A tryptophan on a β-strand gives this site its character: a broad aromatic surface that a binder can cover with greasy or aromatic side chains. Around it lie a second tryptophan, a phenylalanine, several valines and prolines, and a tyrosine from a helix, with a few polar loop residues along the edge. The target is the toxin component of a toxin-antitoxin system from the bacterium Mobiluncus mulieris. The binder is an antibody Fv, made of a VH and a VL domain. Every structure and every binding effect described here was computed, not measured in a lab.

Target sequence: MSKIIPSAYKHGFTDADILCAWDNYVWQIVEVQEPPKVIRLGYDSKARALEVGGVFDSEDWLIIHAMKARKKYLQQVPMPVRGYLL

Starting VH and VL: VH: EVQLVESGGGLVQPGGSLRLSCAASGFSISLDAMSWVRQAPGKGLEWVSVIEIPGSTNYADSVKGRFTISRHNSKNTLYLQMNSLRAEDTAVYYCARKKNFISVWGQGTTVTVSS VL: DIVMTQSPSFLSASVGDRVTITCRASQGVYSYRLAWYQQKPGKAPKLLIYAANALESGVPSRFSGSGSGTEFTLTISSLQPEDFATYYCQQNGKNNILTFGQGTKLEIK

In silico complex, binder last:
Amino acid sequence: MSKIIPSAYKHGFTDADILCAWDNYVWQIVEVQEPPKVIRLGYDSKARALEVGGVFDSEDWLIIHAMKARKKYLQQVPMPVRGYLL
Amino acid sequence: EVQLVESGGGLVQPGGSLRLSCAASGFSISLDAMSWVRQAPGKGLEWVSVIEIPGSTNYADSVKGRFTISRHNSKNTLYLQMNSLRAEDTAVYYCARKKNFISVWGQGTTVTVSS
Amino acid sequence: DIVMTQSPSFLSASVGDRVTITCRASQGVYSYRLAWYQQKPGKAPKLLIYAANALESGVPSRFSGSGSGTEFTLTISSLQPEDFATYYCQQNGKNNILTFGQGTKLEIK
């Protein structure tokens, strides 16, 4: 299961937008191994490229962050794949 | 260097059970999706099962209810418990790391289900 | 469920030939979820192409991938002796179900 916490709404994306990008991600970046923390780069329901951050809390992913995908994460995607997110 | 080493294959009678193991090194299996893929003699690749972060699982219809994928994070080991084995389960079983794609495969372990 | 169908299932070709293998999906698939694998006899498969057109590290530039929607292709521009193998397309579905094509066996003429 994934749960969206208040910090994820900071940049004005809806539940549907956030979950669309989270579930259908193009590329996942692991930031922390323990507890697991990832950034997923995907499209929301309106075809916007988002970065969505999640932390695993023993039973659930907690989605803590969602905004328009930033260069610092796009740079970590292999060049050929990066085109899908531009 | 990332490696996956499968073990536990062997000869078993129909209706029997086996437990396959896959020892991982060079990464933590808790952070990636892990998969089993099998290949019957002379046939193509067939996906068997996946375990995702945080541990949700999915199975091919042909094995659902008979096979169970699991992992032991502190041992960095993936398992496939195979019950009620049938002749059509005879195959080489590969362990696979799926980050965004299957980038690492083990060498496989052979399961033969025969009277 | 999505069915991936490769054509041809078997191909005989000579060193130096240009070879094209096609993978057709029964429904549209995201290009960024489409991969190609090479498998030599007695060996595990090896990733060649990911995200439909991206070469995996260490894969020779004679391999290329293209396509979108329901049709994808793998091309080998000038066949080498080490390229005789079986090739599989694969997609990763929305519910994390992986689907492989039936394979294309490429043999030396």
């Amino acid at each position: 299961m994934s749960k969206i916490i208040p910090s994820a709404y900071k940049h004005g994306f809806t539940d549907a937008d956030i979950l669309c990008a989270w579930d259908n991600y193009v590329w996942q970046i692991v930031e922390v191994q323990e507890p697991p923390k990832v950034i997923r780069l995907g499209y929301d329901s309106k075809a916007r490229a988002l970065e969505v951050g999640g932390v695993f809390d023993s039973e659930d992913w907690l989605i803590i962050h969602a905004m328009k995908a930033r260069k610092k994460y796009l740079q970590q995607v292999p060049m050929p794949v990066r085109g899908y997110l531009l | 260097e990332v490696q996956l080493v499968e073990s536990g294959g062997g000869l078993v009678q129909p209706g029997g059970s086996l437990r396959l193991s896959c020892a991982a090194s060079g990464f933590s299996i808790s952070l990636d999706a892990m998969s089993w893929v099998r290949q019957a003699p002379g046939k193509g690749l067939e996906w068997v099962s996946v375990i995702e972060i945080p541990g949700s699982t999915n199975y091919a219809d042909s094995v659902k209810g008979r096979f169970t994928i699991s992992r032991h994070n502190s041992k960095n080991t993936l398992y496939l418990q195979m019950n009620s084995l049938r002749a059509e389960d005879t195959a080489v079983y590969y362990c696979a790391r799926k980050k965004n794609f299957i980038s690492v495969w083990g060498q496989g372990t052979t399961v033969t289900v025969s009277s | 469920d999505i069915v991936m169908t490769q054509s041809p299932s078997f191909l005989s070709a000579s060193v130096g030939d240009r070879v094209t293998i096609t993978c057709r999906a029964s429904q549209g698939v995201y290009s960024y979820r489409l991969a190609w694998y090479q498998q030599k006899p007695g060996k595990a498969p090896k990733l060649l192409i990911y995200a439909a057109n991206a070469l995996e590290s260490g894969v020779p530039s004679r391999f290329s991938g293209s396509g979108s929607g329901t049709e994808f292709t793998l091309t080998i521009s000038s066949l080498q002796p080490e390229d005789f193998a079986t090739y599989y397309c694969q997609q990763n579905g929305k519910n994390n179900i992986l689907t492989f094509g039936q394979g294309t066996k490429l043999e030396i003429k």

Residues are numbered sequentially along each chain, not by an antibody scheme. That central tryptophan is the target's Trp27; the second is Trp61, the phenylalanine is Phe56 and the helix tyrosine is Tyr84. In the starting model, VH reached Trp27 through Asn100, and Trp61 and Phe56 through Ile53 and Pro54. VL covered Tyr84 and the other side of Trp27, largely with tyrosines. Each trial changed two residues of the current best design, called the parent.

Trial 1 paired two VL mutations, Ser31Arg + Tyr50Asp. Under this pair, predicted affinity for the target went down by a large margin, so the parent stayed. Ser31, in CDR-L1, had rested against the target's Tyr84. Tyr50, a framework residue beside CDR-L2, had covered the target's Trp27, Pro78 and Val81. The model of the variant settled on no reliable binding arrangement, so its new contacts can't be read. A likely factor is that aspartate, small and charged, is a poor stand-in for an aromatic ring on a nonpolar patch.

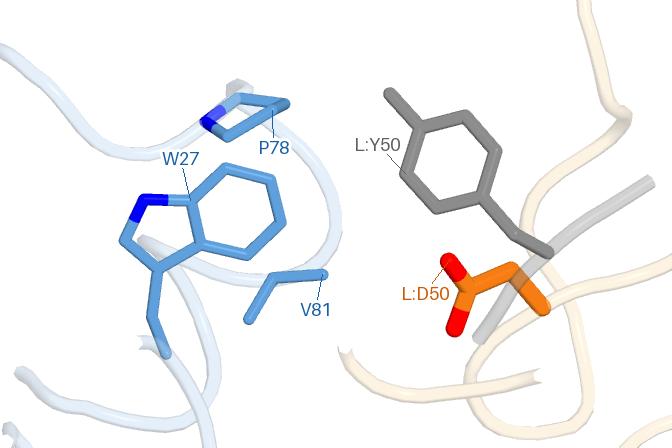
Close-up of VL Tyr50Asp with the target's Trp27, Pro78 and Val81; the old side chain is gray, the new one orange and the target's residues blue. In every panel, a dashed line is a polar contact in that particular model; the description keeps to bonds found in a majority of the models.

Trial 2 combined VH Leu31Val with VL Ala54Phe. Here the pair lowered predicted binding severely, and the parent was kept. VH Leu31, in CDR-H1, had lain against the target's Gln33, while VL Ala54, in CDR-L2, had touched the target's Pro80. Again the modelled complex was too uncertain to show what replaced those contacts. Phenylalanine is much larger than alanine, so crowding near Pro80 is one possible reason, though the pair can't be separated.

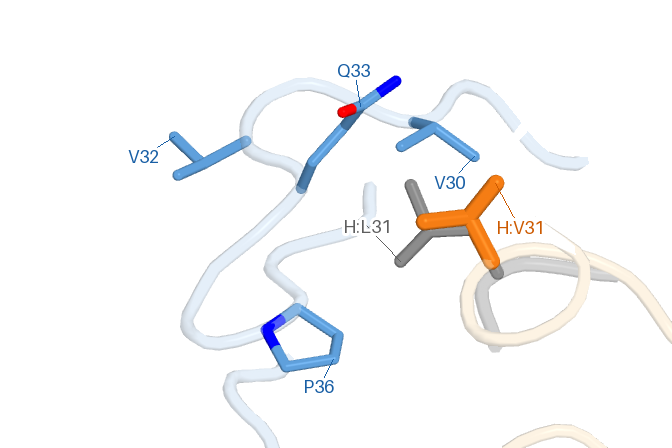
Close-up of VH Leu31Val, laid onto the earlier design's pose, with the target's Val30, Val32, Gln33 and Pro36.

Trial 3 changed two VH residues, Leu31Ser + Ser56Pro. For this variant, predicted target affinity was far higher than the parent's, and it became the new parent. Ser31 made only glancing contact with the target's Val30 and Gln33, less than Leu31 had made. Residue 56, in CDR-H2, went from no steady contact as serine to resting on the target's Phe56 as proline. Nearby, Ile53 moved from Trp61 to Val30, Pro54 gained Pro36, and Lys99 took over from Asn100 against Trp27. The added nonpolar contact at Phe56 probably helped, but the two mutations were never tested apart.

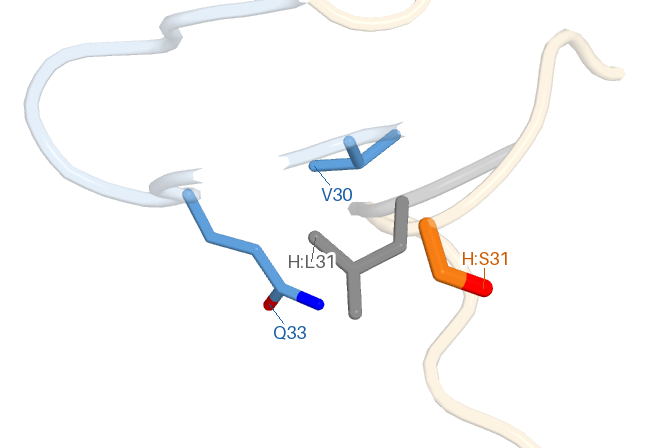
Close-up of VH Leu31Ser, with the old binder laid onto the new pose, beside the target's Val30 and Gln33.

Trial 4 joined VH Ser31Glu to VL Tyr50Ser. Under this pair, affinity was predicted to fall steeply, and the parent stayed. In the parent, VH Ser31 only grazed Val30 and Gln33 on the target, and VL Tyr50 sat on the target's Val81. The variant gave no trustworthy pose. Serine is too small and polar to replace the tyrosine's nonpolar surface, which may account for part of the loss; the new charge at VH 31 may account for some as well.

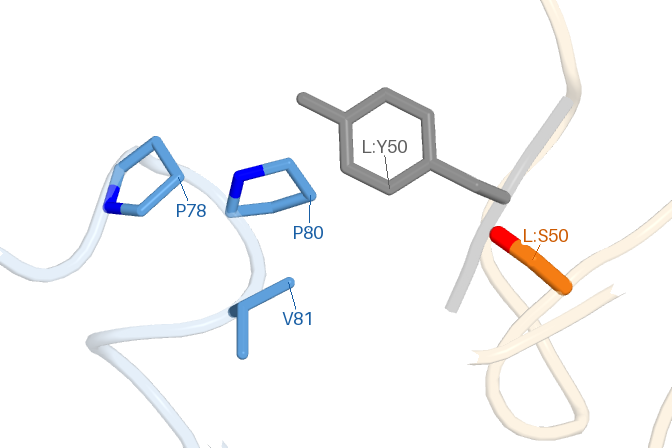
Close-up of VL Tyr50Ser with the target's Pro78, Pro80 and Val81.

Trial 5 tested two VL mutations, Tyr30Gln + Tyr50Phe. Here the pair was expected to lower binding sharply, so the parent was retained. Tyr30, in CDR-L1, had packed against the target's Asn24; glutamine held no steady contact there. Phe50 kept Val81 and added Pro80, so lost packing at that position doesn't explain the result. Across the interface, VH Asn100 lost its side-chain hydrogen bonds to the backbone of the target's Tyr25 and Val26, which may have contributed.

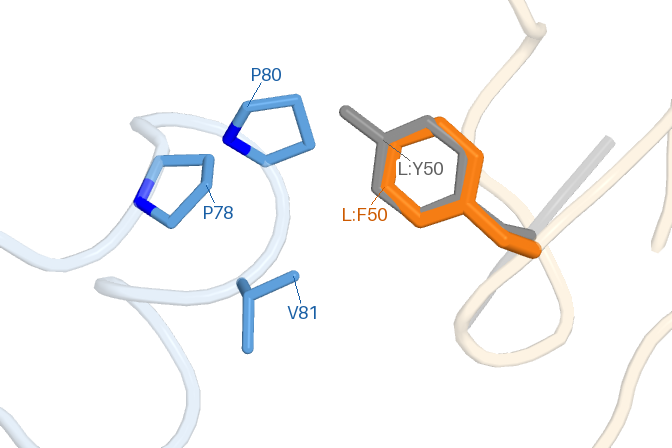
Close-up of VL Tyr50Phe with the target's Pro78, Pro80 and Val81.

Trial 6 put VH Phe101Val together with VL Ala51Ile. The variant's predicted target affinity was plainly lower than the parent's, and the parent carried on. Phe101, in CDR-H3, had stacked its bulk against the target's Trp27; valine made no steady contact. VL Ile51, in CDR-L2, kept the backbone hydrogen bond to Tyr84 and touched Pro80, Val81 and Tyr84 besides. Those extra contacts did not make up the difference. The likeliest reason is that valine lacks the size and the ring to cover Trp27.

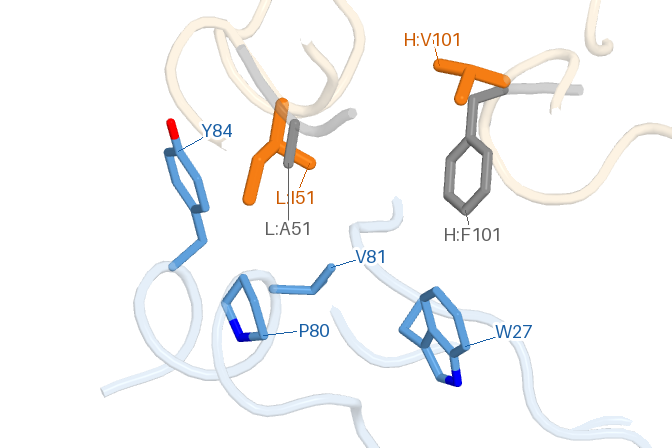
Close-up of VH Phe101Val and VL Ala51Ile with the target's Trp27, Pro80, Val81 and Tyr84.

Trial 7 matched VH Pro56Thr with VL Asn96Trp. Under these mutations, affinity was predicted to go down, a plain loss, and the parent remained. Pro56 had sat against the target's Phe56, and threonine let go of it. In CDR-L3, Asn96 had hydrogen-bonded to the target's Tyr25, whereas Trp96 only brushed it. VH Asn100 also lost its bonds to the backbone of Tyr25 and Val26. Both positions gave up a contact, so the blame may well be shared.

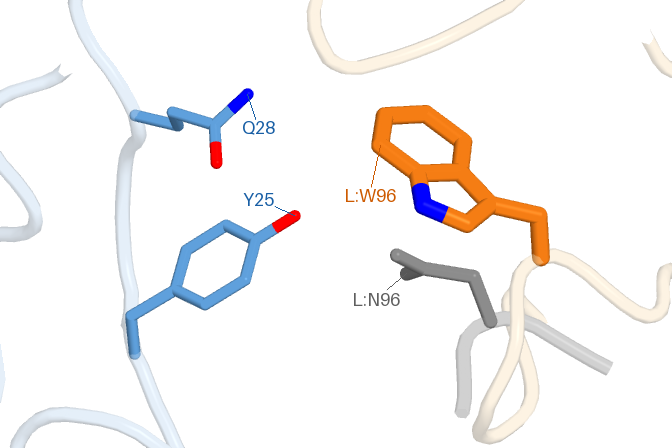
Close-up of VL Asn96Trp with the target's Tyr25 and Gln28.

Trial 8 brought in VH Ser31Ile and VL Lys94Glu. Here the pair greatly lowered predicted binding, and the parent was unchanged. Ile31 gained contacts with Val30, Gln33 and Pro36 on the target, while VL residue 94 had no steady contact before or after. The whole pose shifted, however: Pro56 left Phe56, Pro54 left Pro36, and Ile53 swapped Val30 for Trp61. A bulky nonpolar side chain at VH 31 may have displaced its CDR-H2 neighbors, though the charge reversal on VL can't be ruled out.

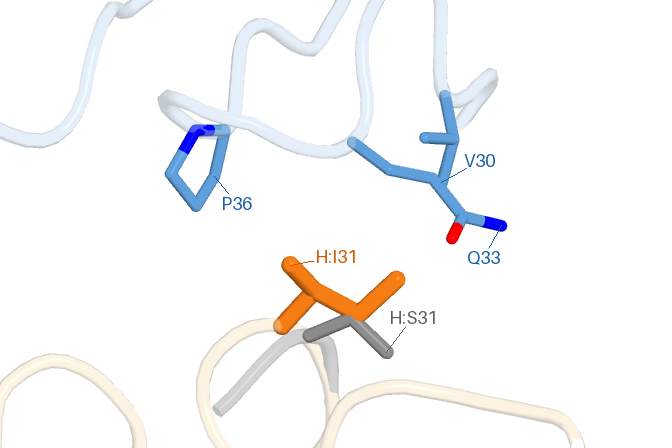
Close-up of VH Ser31Ile, with the old binder laid onto the new pose, beside the target's Val30, Gln33 and Pro36.

Trial 9 coupled VH Ser30Leu with VL Ser31Pro. Against the parent, predicted target affinity came out higher, a plain gain, and this variant became the new parent. Ser30, in CDR-H1, had hydrogen-bonded to the target's Gln33; Leu30 lay against the same residue instead. On VL, proline held the contact with Tyr84 that serine had made. Both mutations traded a polar side chain for a nonpolar one without giving up the target residue it touched, which may be why the pair was favored.

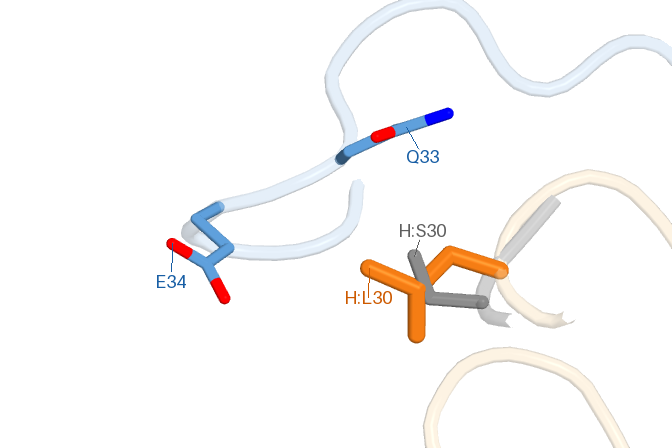
Close-up of VH Ser30Leu with the target's Gln33 and Glu34.

Trial 10 tried VH Leu30Pro with VL Ala54Tyr. Under this pair, modelled affinity dropped heavily, and the parent stayed in place. Pro30 lost the contact with Gln33. Tyr54 gained plenty: a hydrogen bond to the backbone of the target's Pro80, plus packing on Pro80 and Tyr84. VL Lys94 even formed a salt bridge with the target's Asp23. Yet VH Ile53 came away from Val30 and Val38, and Pro54 from Phe56. One reading is that the larger side chain on VL cost VH its fit, but Leu30Pro may be just as responsible.

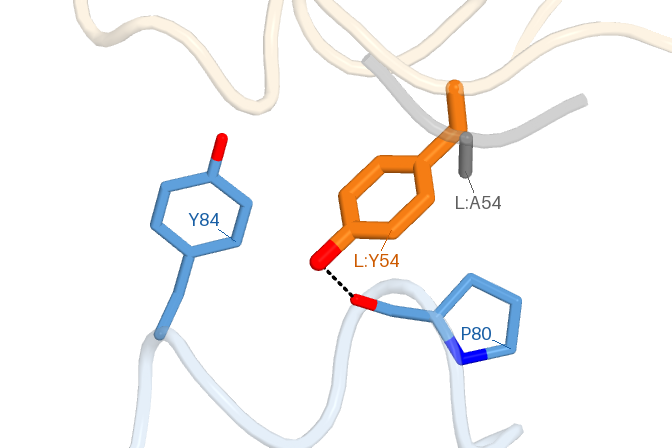
Close-up of VL Ala54Tyr with the target's Pro80 and Tyr84.

Trial 11 set VH Glu52Arg beside VL Tyr32Phe. Here the two mutations cut predicted binding drastically, so the parent held. Glu52, in CDR-H2, had formed a salt bridge with the target's Arg40; arginine put like charges close together. In CDR-L1, Tyr32 had used its side chain to hydrogen-bond to the backbone of the target's Asn24, and phenylalanine, lacking the hydroxyl, could not. It kept only Val26 and Tyr84, and the pose moved. Charge repulsion and the missing hydrogen bond are both plausible causes.

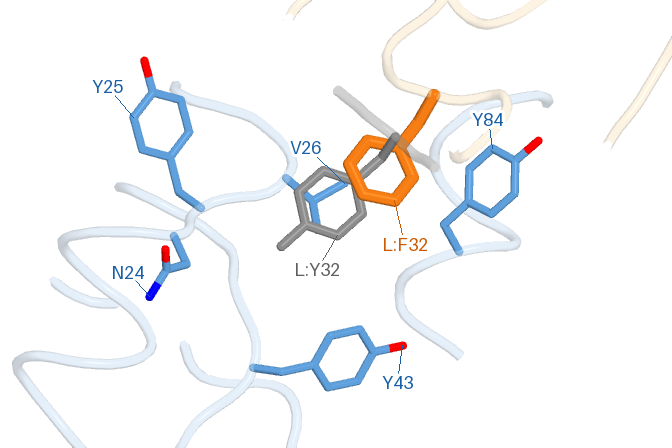
Close-up of VL Tyr32Phe with the target's Asn24, Tyr25, Val26, Tyr43 and Tyr84.

Trial 12 united VH Leu30Pro and VL Tyr32Leu. The variant's predicted target affinity was far lower than the parent's, and the parent was kept. At stake were Leu30's contact with Gln33 and Tyr32's wide footprint over Asn24, Tyr25, Val26 and Tyr84. The model could not place the variant with any certainty. Leucine has neither a ring nor a hydroxyl, so it probably could not do the tyrosine's work.

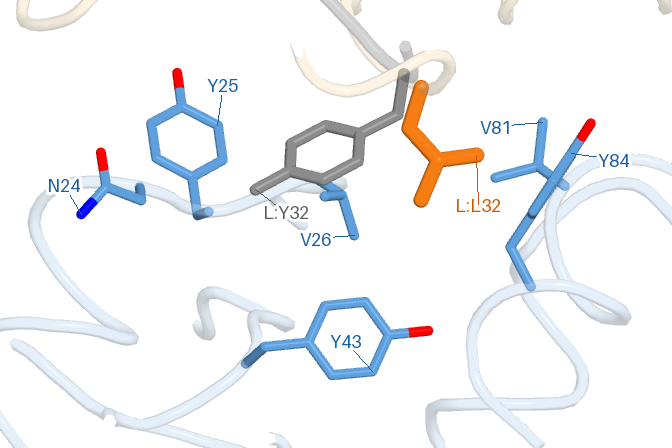
Close-up of VL Tyr32Leu with the target's Asn24, Tyr25, Val26, Tyr43, Val81 and Tyr84.

Trial 13 swapped in VH Lys99His and VL Tyr30Lys. Under these mutations, predicted affinity held steady, so the parent was not replaced. His99, in CDR-H3, touched Trp27 more lightly than Lys99 had, and Lys30 dropped the contact with Asn24. In return, VH Asn100 settled on Trp27 and hydrogen-bonded to the backbone of Gln28, though it lost its bond to Tyr25. The gains and losses seem to have roughly cancelled.

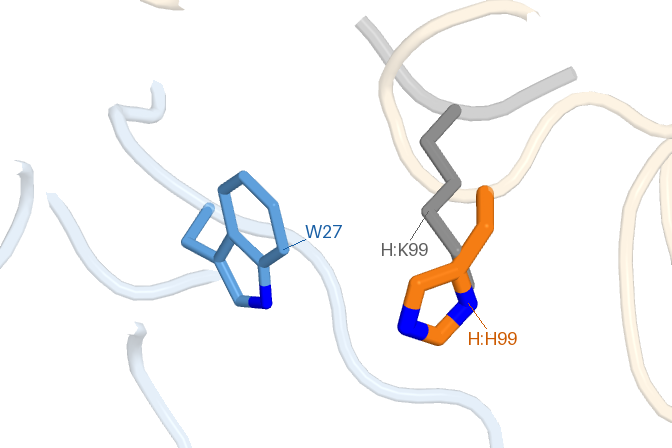
Close-up of VH Lys99His, with the old binder laid onto the new pose, beside the target's Trp27.

Trial 14 altered two CDR-H2 residues on VH, Pro54Ala + Pro56Ile. Here the pair raised predicted binding, a plain gain, and the variant became the new parent. Ala54 kept Phe56 and Trp61 but released Pro36; Ile56 kept Phe56 but released Trp61. Ile53 reached Trp61, and VH Ser28 formed a hydrogen bond with Gln33. The salt bridge from Glu52 to Arg40 and the bond from VL Asn96 to Tyr25 both disappeared. Perhaps the smaller residue at 54 left more room for its nonpolar neighbors against the aromatic patch.

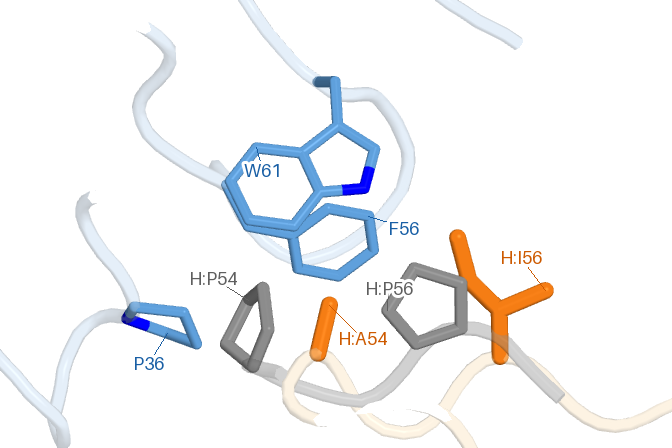
Close-up of VH Pro54Ala and Pro56Ile with the target's Pro36, Phe56 and Trp61.

Trial 15 introduced VH Ser31Met and VL Tyr32Trp. Predicted target affinity was similar to the parent's, which therefore stayed. Met31 made fuller contact with Val30 and Gln33, while Ile53 lost Val30. Trp32 still hydrogen-bonded to the backbone of Asn24, added the backbone of Tyr25, and packed on Val26, Tyr43 and Tyr84. Tryptophan is aromatic and can hydrogen-bond, which probably let it fill the tyrosine's role.

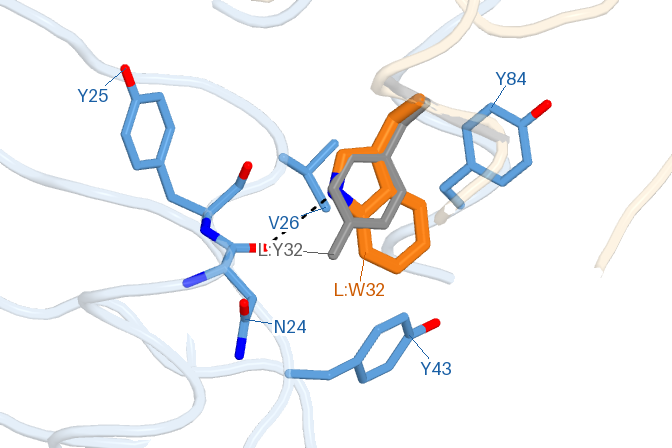
Close-up of VL Tyr32Trp with the target's Asn24, Tyr25, Val26, Tyr43 and Tyr84.

Trial 16 added VH Ala54Tyr and VL Asn53Leu. Under this pair, affinity was predicted to fall a long way, and the parent stood. Tyr54 touched Pro36, Phe56 and Trp61, and Leu53, in CDR-L2, packed on Pro80 and Tyr84, so both new side chains gained contacts. Meanwhile Ile53 lost Trp61, Lys99 lost Trp27, and Asn100 exchanged the backbone of Tyr25 for that of Gln28. Bulk may have pushed these neighbors aside, but the contacts alone don't settle it.

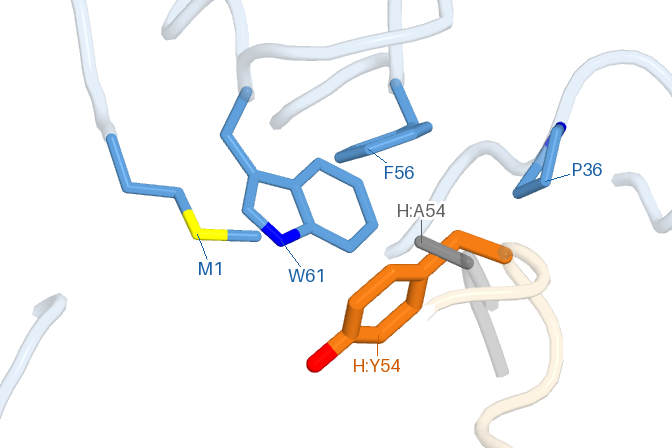
Close-up of VH Ala54Tyr with the target's Met1, Pro36, Phe56 and Trp61.

The best design overall was therefore the one from trial 14, predicted to bind far better than the start. It carries VH Ser30Leu, Leu31Ser, Pro54Ala and Ser56Ile, and VL Ser31Pro.

Final VH and VL: VH: EVQLVESGGGLVQPGGSLRLSCAASGFSILSDAMSWVRQAPGKGLEWVSVIEIAGITNYADSVKGRFTISRHNSKNTLYLQMNSLRAEDTAVYYCARKKNFISVWGQGTTVTVSS VL: DIVMTQSPSFLSASVGDRVTITCRASQGVYPYRLAWYQQKPGKAPKLLIYAANALESGVPSRFSGSGSGTEFTLTISSLQPEDFATYYCQQNGKNNILTFGQGTKLEIK

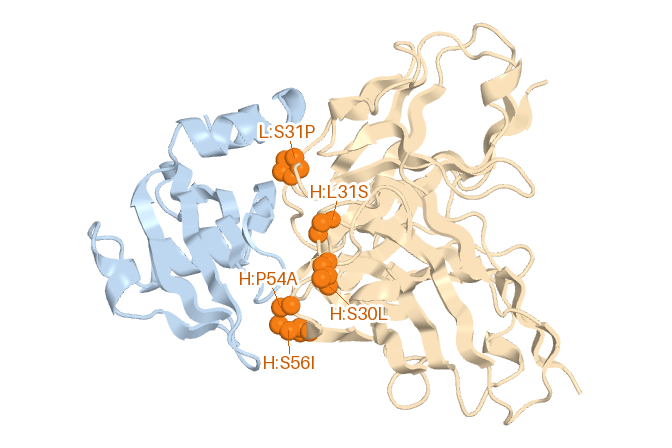
The whole final complex, with the target pale blue, the binder pale orange, and the side chains that differ from the start shown as orange spheres.

What does this target want from a binder? The predictions favor covering its aromatic patch with nonpolar side chains of the right size. On VH, Phe101 and Lys99 lie against Trp27; valine at 101 came with a loss, while histidine at 99 was tolerated. Ile53, Ala54 and Ile56 cover Trp61 and Phe56. A small residue at 54 and a nonpolar one at 56 look best, with tyrosine at 54 and threonine at 56 both appearing in weaker variants. Leucine suits position 30, and proline failed there twice, each time with a partner that may share the blame. Position 31 is harder to read: serine and methionine were accepted, while valine, glutamate and isoleucine all sat in much weaker pairs.

On VL, position 32 wants an aromatic side chain that can also hydrogen-bond to the backbone of Asn24: tyrosine or tryptophan, rather than phenylalanine or leucine. Tyr50 is best left alone, since aspartate, serine and phenylalanine all came with large predicted losses. Ala54 is best kept small beside Pro80, as both aromatic replacements sat in much weaker variants.

The broader caution is that more contacts did not reliably mean stronger predicted binding. Several large side chains found new partners on the target while their neighbors lost theirs. And because every trial changed two residues at once, each of these preferences remains a lead to test singly, and then in the lab.